Q: The target is human lysosomal thioesterase PPT2, with this sequence: SYKPVIVVHGLFDSSYSFRHLLEYINETHPGTVVTVLDLFDGRESLRPLWEQVQGFREAVVPIMAKAPQGVHLICYSQGGLVCRALLSVMDDHNVDSFISLSSPQMGQYGDTDYLKWLFPTSMRSNLYRICYSPWGQEFSICNYWHDPHHDDLYLNASSFLALINGERDHPNATVWRKNFLRVGHLVLIGGPDDGVITPWQSSFFGFYDANETVLEMEEQLVYLRDSFGLKTLLARGAIVRCPMAGISHTAWHSNRTLYETCIEPWLS

The starting antibody Fv, numbered sequentially along each chain, is: VH: QVQLVQSGAEVKKPGSSVKVSCKASGGTFSNYAISWVRQAPGQGLEYLGYIIPIYGTANYNEKFKGRVTITADKSTSTAYMELSSLRSEDTAVYYCARGSKYFDWTPYYMDVWGQGTMVTVSS VL: DVVMTQSPLSLPVTLGQPASISCRSSQSLVHSDGNTYLYWFQQRPGQSPRRLIYKVSNRDSGVPDRFSGSGSGTDFTLKISRVEAEDVGVYYCMQGTHWPPTFGQGTKLEIK

Co-folded model of the target and the binder:
């Protein structure tokens, strides 16, 4: 039989968005137990990401306990950051495939309708004033805001991303790295037509330098220092990169070609 | 510098399939997008789809209704385009084109083009 | 699909005179990353297309200075400051901002 699948949704999202993905899994892997976690839905997805990680951890423990052979994670958008942190803080997780579905793994530096809704007068050039304040860090989207032109503020103020990336000292960093490295495969999915994740290469651990030139994963300091295990995973052959053009941000979990190409092979 | 060399002209009957090859020489192949574009006689250009060989990811223009398949063989630096259920309106020159590295820009950059492959579909 | 409309479709020009080709898109070509993925290709008789201009205004290596691109949003222009005999051919605009990429109909440039 197939390993159970746990699905973690993104910002302003809920479990119902994954209906098509559930359908595809049922067609190709009949009998697979799929759980779409119904936590931090809608507006609750704005709560600090560490709070979300704690809540999702509590939800996944019994699922993992019932599946000693392992589980798979499919984590969409903001949910991919929740899942990466989860894999770092759980010393007993049994995740085989961590499938990151268009997630801002190295951060976000893009104007979105969500940001304009939250902060109506903001632009990406001035949002650092809000996000890199104690008040701003109480919002999940600011927990992974990454302004390449204010890296010093990011390093000092980020309560989440700078920590899970090992960009700022933390007493648990070594343990977090060890825990994350127990994952079987890291499957990175994204593409240039996403329209929300900026740069779209953030889904592959790429990101802007100070001139807004995108540097790929292998050029990032966090990779070169192997601060949370990316270099080790790549050397082990455990990182799968699956870029696909032609898919908008809301369509990643409802595109059959994407599912068959990038997700299905990893749901053993 | 990099050069894309395509397979030779083909004459096909309606309902059959054609597979056109595109071999890269003089440069790197696998981490660049390889696009396919066609041009009917006396007509404009029409995008078919692409592949990124190092990742094996491909996507297609929906106008071809699942008739097109694009593949790559990294060991021979060769991309392939197969078009099935051929119709007379598929008579065209088929071009492959290389884009920038997938991380630099979009896969549609198409800075280097093959010489073209004439496919004639006639009864 | 984004519709790309070129004007004129036929452009007879006297040698040494300027030429201008218009390209309009049915949607904005400004990408979420702030770039505009509008390209110009030249196809000389019997040859494969050759890219001239990428991202609205950037000339490719080996493209003469007499070619220039401009525009924003939905309206774009390719200009040739002084047409030469070697410029005969068909010119296509193409957008790469929206899936799938789409081409204009082409503009046939001829010497009068």
């Amino acid at each position: 039989s197939y390993k159970p699948v746990i699905v973690v949704h993104g910002l302003f999202d809920s479990s119902y968005s994954f209906r098509h993905l559930l359908e595809y899994i049922n067609e190709t892997h009949p009998g697979t137990v799929v759980t779409v976690l119904d936590l931090f839905d809608g507006r609750e997805s704005l709560r600090p990401l560490w709070e979300q990680v704690q809540g999702f951890r509590e939800a996944v423990v019994p699922i993992m306990a019932k599946a000693p052979q392992g589980v798979h994670l499919i984590c969409y958008s903001q949910g991919g950051l929740v899942c990466r942190a989860l894999l770092s803080v759980m010393d007993d997780h049994n995740v085989d495939s961590f499938i990151s579905l268009s997630s801002p793994q190295m951060g976000q530096y893009g104007d979105t309708d969500y940001l304009k809704w939250l902060f109506p007068t903001s632009m990406r050039s001035n949002l650092y004033r809000i996000c890199y304040s104690p008040w701003g860090q109480e919002f999940s989207i600011c927990n992974y805001w990454h302004d390449p032109h204010h890296d010093d503020l990011y390093l000092n103020a980020s309560s989440f991303l700078a920590l899970i990336n090992g960009e700022r000292d933390h007493p648990n960093a070594t343990v977090w790295r060890k825990n994350f490295l127990r994952v079987g495969h890291l499957v990175l999915i994204g593409g240039p037509d996403d329209g929300v994740i900026t740069p779209w290469q953030s889904s592959f651990f790429g990101f802007y330098d100070a001139n807004e030139t995108v540097l790929e994963m292998e050029e990032q300091l966090v990779y070169l220092r192997d601060s949370f295990g990316l270099k080790t995973l790549l050397a082990r052959g455990a990182i799968v990169r699956c870029p696909m053009a032609g898919i908008s941000h809301t369509a990643w979990h409802s595109n059959r070609t994407l599912y068959e190409t990038c997700i299905e092979p990893w749901l053993s | 510098q990099v050069q894309l060399v395509q397979s030779g002209a083909e004459v096909k009957k309606p309902g059959s399939s054609v597979k056109v090859s595109c071999k890269a020489s003089g440069g790197t192949f696998s981490n660049y997008a390889i696009s396919w574009v066609r041009q009917a006689p006396g007509q404009g250009l029409e995008y078919l789809g692409y592949i990124i060989p190092i990742y094996g990811t491909a996507n297609y223009n929906e106008k071809f209704k699942g008739r097109v398949t694009i593949t790559a063989d990294k060991s021979t630096s060769t991309a392939y385009m197969e078009l099935s259920s051929l119709r007379s309106e598929d008579t065209a020159v088929y071009y492959c084109a290389r884009g920038s590295k997938y991380f630099d820009w979009t896969p549609y950059y198409m800075d280097v083009w093959g010489q073209g492959t004439m496919v004639t579909v006639s009864s | 699909d984004v519709v790309m409309t070129q004007s004129p479709l036929s452009l007879p020009v006297t040698l040494g005179q300027p030429a201008s080709i218009s390209c309009r898109s049915s949607q904005s070509l400004v990408h979420s990353d702030g770039n505009t993925y509008l390209y110009w290709f030249q196809q000389r008789p019997g040859q494969s297309p050759r890219r001239l201009i990428y991202k609205v205004s950037n000339r490719d290596s080996g493209v003469p200075d007499r070619f220039s691109g401009s525009g924003s949003g939905t309206d774009f222009t390719l200009k040739i400051s002084r047409v030469e005999a070697e410029d005969v051919g068909v010119y296509y605009c193409m957008q790469g901002t929206h899936w799938p990429p789409t081409f204009g109909q082409g503009t046939k440039l001829e010497i009068k």

A: All the structures and outcomes here are computed predictions rather than measurements, so real binding may differ.

Q: What comes of glutamate in place of heavy-chain Ile54 and tyrosine in place of light-chain His98?

A: Neither original residue has a steady contact with the target. The design is a poorer predicted binder than the start, which remains the working design. It has no reliable pose, so contacts cannot explain the loss.

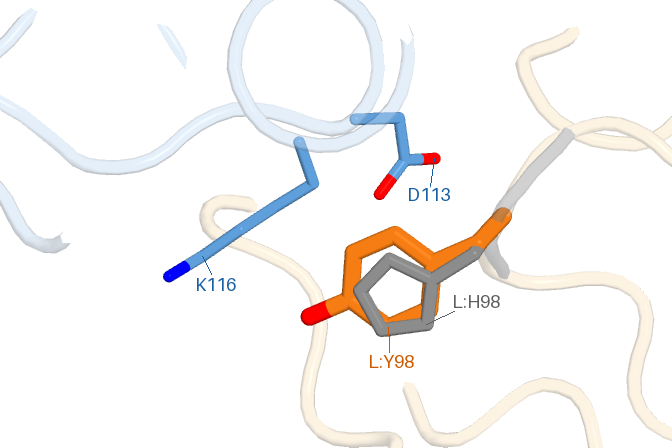
Tyrosine (orange) in place of light-chain His98 (gray), with target Asp113 and Lys116 (blue) and the old binder overlaid on the new pose. Each close-up shows one of several predicted models, with close polar atoms joined by dashes; only those that persist from model to model count as bonds in the text.

Q: And that same light-chain tyrosine with serine in place of heavy-chain Trp105?

A: Trp105 also lacks a steady contact. This pair is inferior by the score and is dropped. The antibody's placement is too uncertain to suggest why.

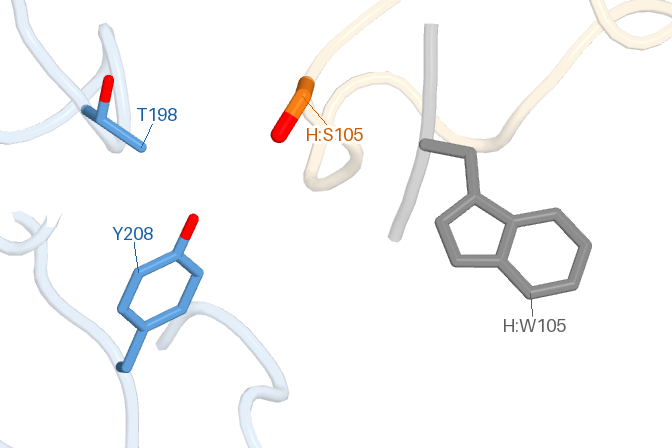
Serine in place of heavy-chain Trp105, with target Thr198 and Tyr208 and the old binder overlaid on the new pose.

Q: Suppose all three changes come together with tryptophan in place of heavy-chain Tyr102 and leucine in place of heavy-chain Thr106?

A: In CDR-H3, Tyr102 rests against target Pro243, and Thr106 against target Pro192. The result is a far better predicted binder, and all five changes enter the working design. Trp102 keeps Pro243 and adds target Trp200 and Phe204, while Leu106 stays on Pro192. Of the other three, only Ser105 grazes the target. Covering that aromatic patch plausibly helps, though no change is isolated.

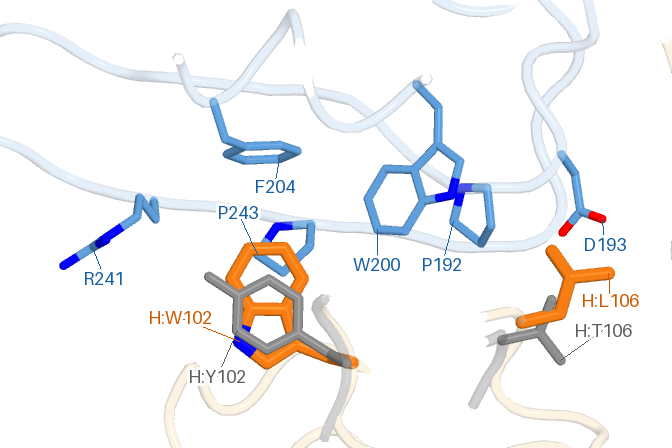
Tryptophan in place of heavy-chain Tyr102 and leucine in place of heavy-chain Thr106, with target Pro192, Trp200, Phe204 and Pro243.

Q: What about isoleucine in place of heavy-chain Thr57 and threonine in place of heavy-chain Leu106?

A: Thr57, in CDR-H2, lies against target Cys242 and Pro243 and hydrogen-bonds to the latter's backbone. Leu106 touches target Pro192. By the score this design is far inferior, and it is discarded. No dependable pose emerges, but isoleucine lacks threonine's hydroxyl, so the lost hydrogen bond is a reasonable suspect.

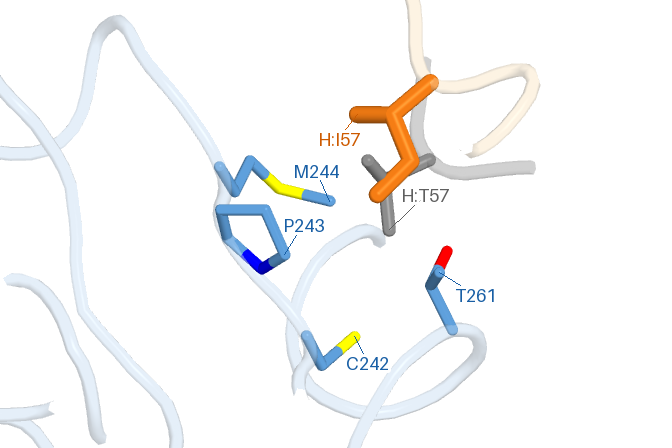
Isoleucine in place of heavy-chain Thr57, with target Cys242, Pro243 and Met244.

Q: And if that threonine at 106 comes with leucine in place of heavy-chain Phe103?

A: Phe103 lies across target Gln201, Val214, Leu215 and Glu216, its backbone bonded to Gln201. This is a far poorer predicted binder, so the working design stands. Leu103 keeps the backbone bond but shifts to target Trp200 and Phe204, and Thr106 only brushes Pro192. Heavy-chain Asp104 also comes near target Glu216. Lost ring packing and repulsion between the acids may both contribute.

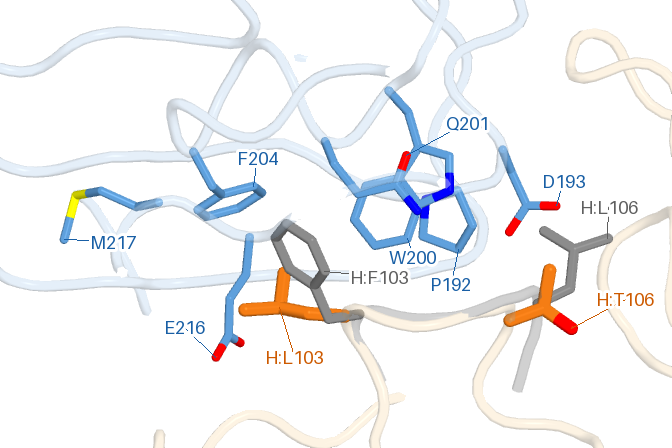
Leucine in place of heavy-chain Phe103 and threonine in place of heavy-chain Leu106, with target Pro192, Trp200, Gln201 and Glu216.

Q: How does threonine in place of heavy-chain Asn31 fare with tyrosine in place of light-chain Ser32?

A: Asn31 has no steady contact, while Ser32, in CDR-L1, touches target Gly195 and bonds to its backbone. The pair gives a better predicted binder and is kept. Tyr32 covers target Asp194, Gly195 and Val196 and bonds to the backbones of Gly195 and Ile197. Since Thr31 finds no partner, the tyrosine is the likelier cause.

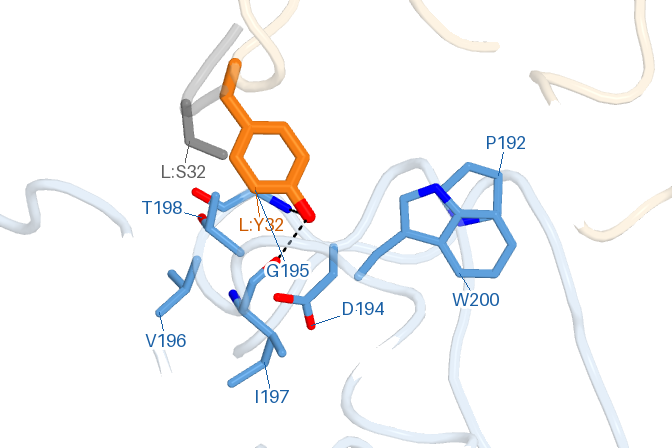
Tyrosine in place of light-chain Ser32, with target Asp194, Gly195, Val196 and Ile197.

Q: What follows from asparagine in place of heavy-chain Phe103, phenylalanine in place of heavy-chain Pro107, leucine in place of heavy-chain Tyr108 and glutamine in place of light-chain Trp99?

A: Phe103 sits as before. Pro107 and Tyr108 touch target Ala245, Tyr108 bonds to target Asp193, and Trp99 meets target Gly246. The combination is inferior by the score and is set aside. Phe107 touches target Pro192 and Ala245, and Gln99 keeps Gly246. Target Glu216 gains a hydrogen bond from Asn103 and a salt bridge from heavy-chain Lys101. These gains apparently cannot repay the loss of Phe103's packing, Tyr108's bond and heavy-chain Trp102's contact with target Trp200.

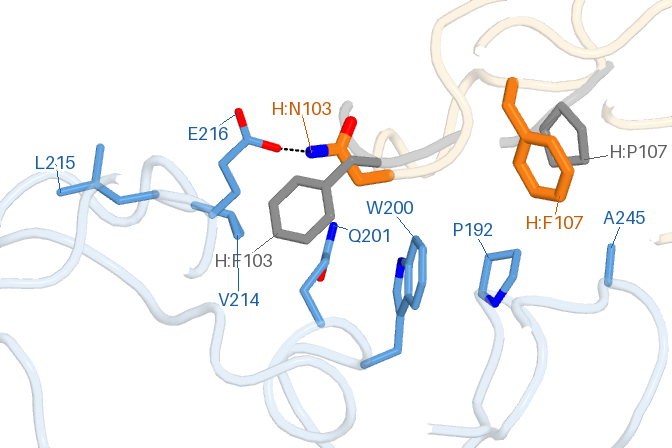
Asparagine in place of heavy-chain Phe103 and phenylalanine in place of heavy-chain Pro107, with target Pro192, Gln201, Glu216 and Ala245.

Q: What of serine in place of heavy-chain Thr31, threonine in place of heavy-chain Leu106 and serine in place of light-chain Tyr32?

A: Thr31 has no lasting contact, Leu106 touches target Pro192, and Tyr32 spans target Asp194 to Ile197. This is probably a poorer predicted binder, and it is not kept. Thr106 leaves Pro192, heavy-chain Ser31 has no partner, and light-chain Ser32 touches only Gly195. The reduced contact may cost something.

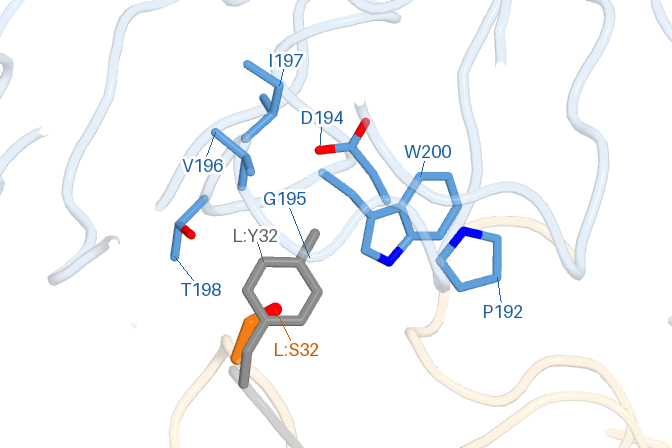
Serine in place of light-chain Tyr32, with target Asp194, Gly195, Val196 and Ile197.

Q: Take those changes at 106 and 32 again, now with asparagine in place of heavy-chain Thr31 and serine in place of heavy-chain Asn59. What happens?

A: Asn59, in CDR-H2, bonds to the backbone of target Ala245. Slightly superior by the score, this becomes the working design. Ser59 keeps the bond and also nestles against Ala245, and heavy-chain Tyr55 gains a bond to target Arg241. Asn31 and Thr106 have no steady contacts, and Ser32 only skims the target. Ser59 may help, but heavy-chain Tyr50 and light-chain His31 lose bonds, so the contacts do not clearly explain the gain.

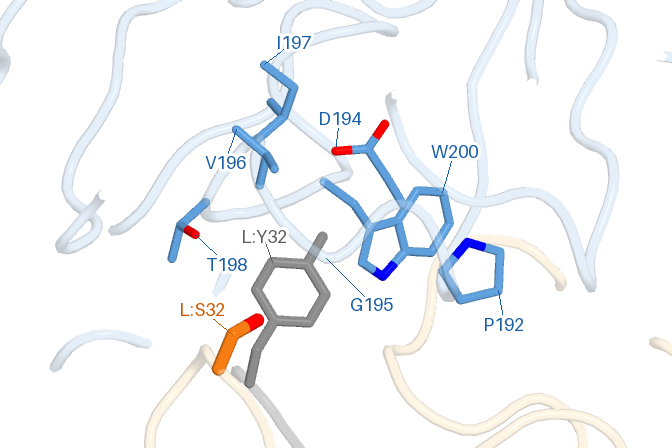
Serine in place of light-chain Tyr32, with target Gly195, Val196 and Thr198.

Q: How about valine in place of heavy-chain Thr57 and asparagine in place of heavy-chain Ser59?

A: The old residues bond to the target backbone at Pro243 and Ala245, respectively. A far poorer predicted binder results, and neither change is kept. There is no trustworthy pose, but valine is nearly threonine's shape without the hydroxyl, which again points to that hydrogen bond.

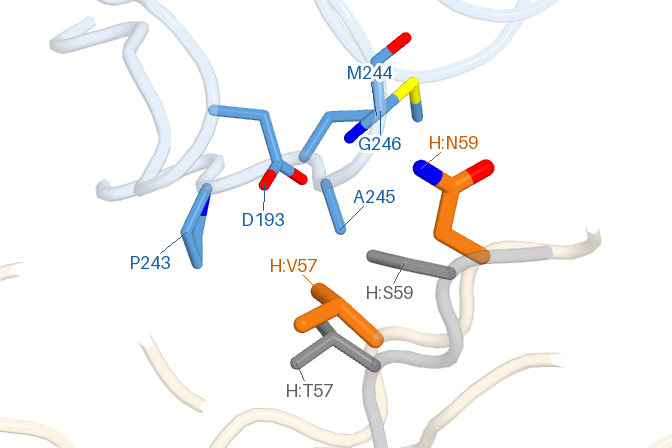
Valine in place of heavy-chain Thr57 and asparagine in place of heavy-chain Ser59, with target Pro243 and Ala245 and the old binder overlaid on the new pose.

Q: And asparagine at 59 with tyrosine in place of heavy-chain Phe103?

A: Ser59 holds target Ala245, and Phe103 covers target Gln201 and Val214 to Glu216. The design is inferior by the score and is dropped. Both positions keep their hydrogen bonds, but Tyr103 packs against Glu216 alone. Its added hydroxyl may suit this partly nonpolar surface poorly.

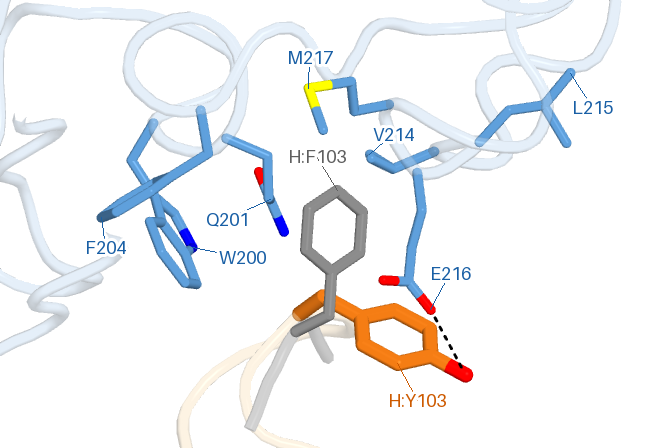
Tyrosine in place of heavy-chain Phe103, with target Gln201, Val214, Leu215 and Glu216.

Q: What if asparagine at 59 accompanies arginine in place of heavy-chain Ser100 and serine in place of heavy-chain Lys101?

A: Unlike Ser59, neither CDR-H3 residue steadily touches the target. This is a far poorer predicted binder, leaving the working design unchanged. The loop's shape might be disturbed, but the pose is too uncertain to tell.

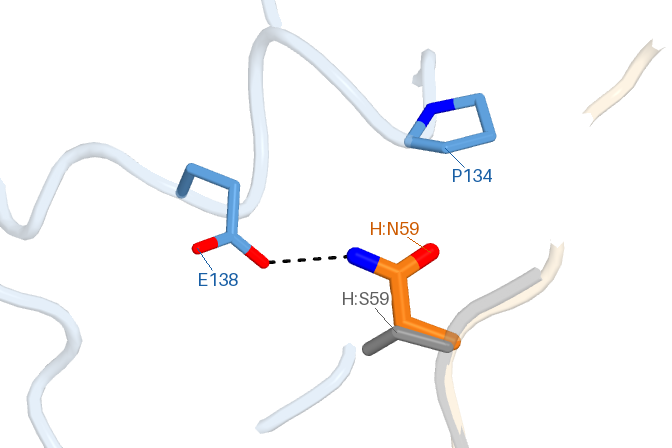
Asparagine in place of heavy-chain Ser59, with target Pro134 and Glu138 and the old binder overlaid on the new pose.

Q: What do arginine in place of light-chain His31 and glutamine in place of light-chain Tyr98 do?

A: His31 just grazes target Pro192, and Tyr98 target Asp193. The design is superior by the score, and both changes carry forward. Arg31 bonds to Pro192's backbone and forms a salt bridge with Asp193, while Gln98 has no steady contact. Light-chain Ser32 gains bonds to target Asp111 and Thr198. A long, positive side chain reaching the acid is the likeliest explanation, though it is not tested alone.

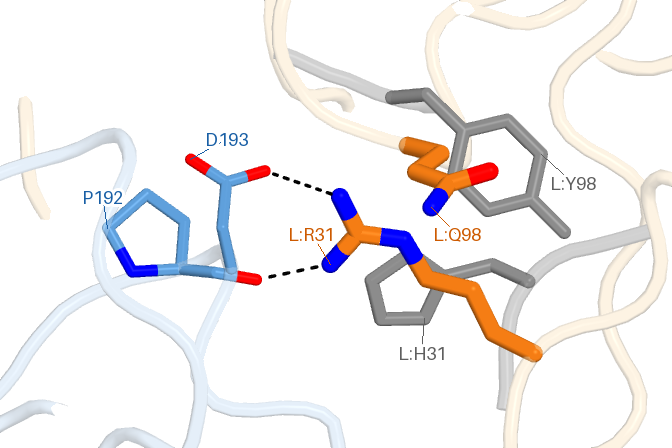
Arginine in place of light-chain His31 and glutamine in place of light-chain Tyr98, with target Pro192 and Asp193.

Q: And isoleucine in place of heavy-chain Tyr50 with asparagine in place of heavy-chain Ser59?

A: Both old residues lie against target Ala245, with Ser59 bonded to its backbone. This slightly better predicted binder becomes the working design. Ile50 hardly reaches Ala245, while Asn59 bonds to the backbones of both Ala245 and Gly246. Removing the ring may give asparagine room to settle.

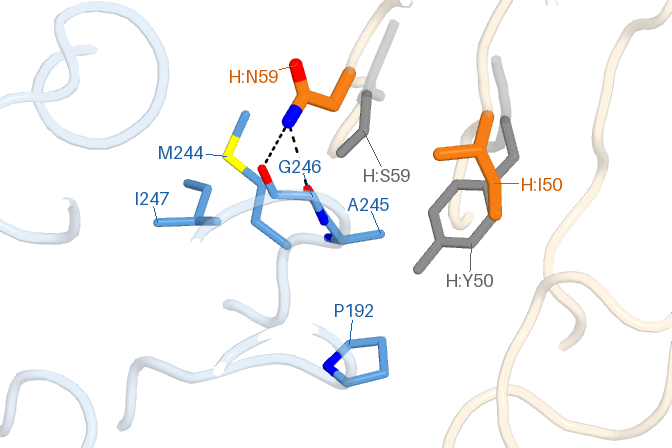
Asparagine in place of heavy-chain Ser59 and isoleucine in place of heavy-chain Tyr50, with target Met244, Ala245 and Gly246.

Q: What about methionine in place of heavy-chain Trp102?

A: Trp102 touches target Trp200, Phe204 and Pro243. The design is about level by the score and is not adopted. Met102 keeps only Trp200, but heavy-chain Phe103 leaves target Val214 and Leu215 to cover all three, which may compensate.

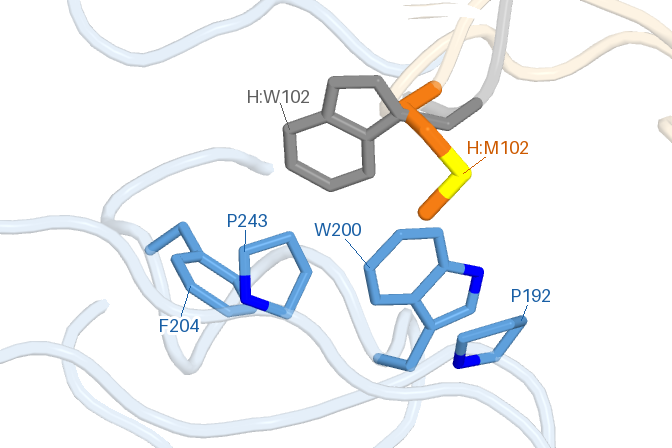
Methionine in place of heavy-chain Trp102, with target Trp200, Phe204 and Pro243.

Q: Which design is best overall?

A: The working design, a far better predicted binder than the start, with a confidently modelled interface. It differs from the start by heavy-chain Ile50, Glu54, Trp102 and Ser105 and light-chain Arg31 and Gln98: VH: QVQLVQSGAEVKKPGSSVKVSCKASGGTFSNYAISWVRQAPGQGLEYLGIIIPEYGTANYNEKFKGRVTITADKSTSTAYMELSSLRSEDTAVYYCARGSKWFDSTPYYMDVWGQGTMVTVSS VL: DVVMTQSPLSLPVTLGQPASISCRSSQSLVRSDGNTYLYWFQQRPGQSPRRLIYKVSNRDSGVPDRFSGSGSGTDFTLKISRVEAEDVGVYYCMQGTQWPPTFGQGTKLEIK

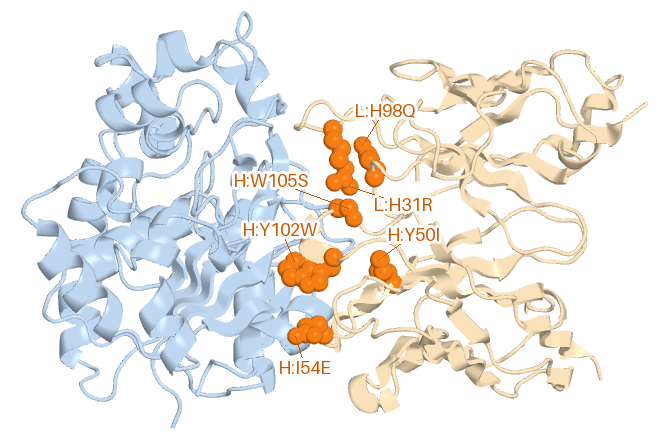
The final complex, with the target pale blue, the binder pale orange and side chains that differ from the start as orange spheres.

Q: So what does this target want from a binder?

A: The predictions favor a large nonpolar residue, tryptophan or methionine, at heavy-chain 102 beside target Trp200, with phenylalanine at 103. Along the target backbone from Pro243 to Gly246, they favor hydrogen bonds from heavy-chain Thr57 and from serine or asparagine at 59, depending on its neighbours. At target Pro192 and Asp193, they favor a positive light-chain Arg31 alongside hydrogen-bonding heavy-chain Tyr108. They disfavor nonpolar replacements for heavy-chain Thr57, leucine, asparagine or tyrosine at heavy-chain 103, and heavy-chain Arg100 paired with Ser101, although each warning comes from designs with several changes.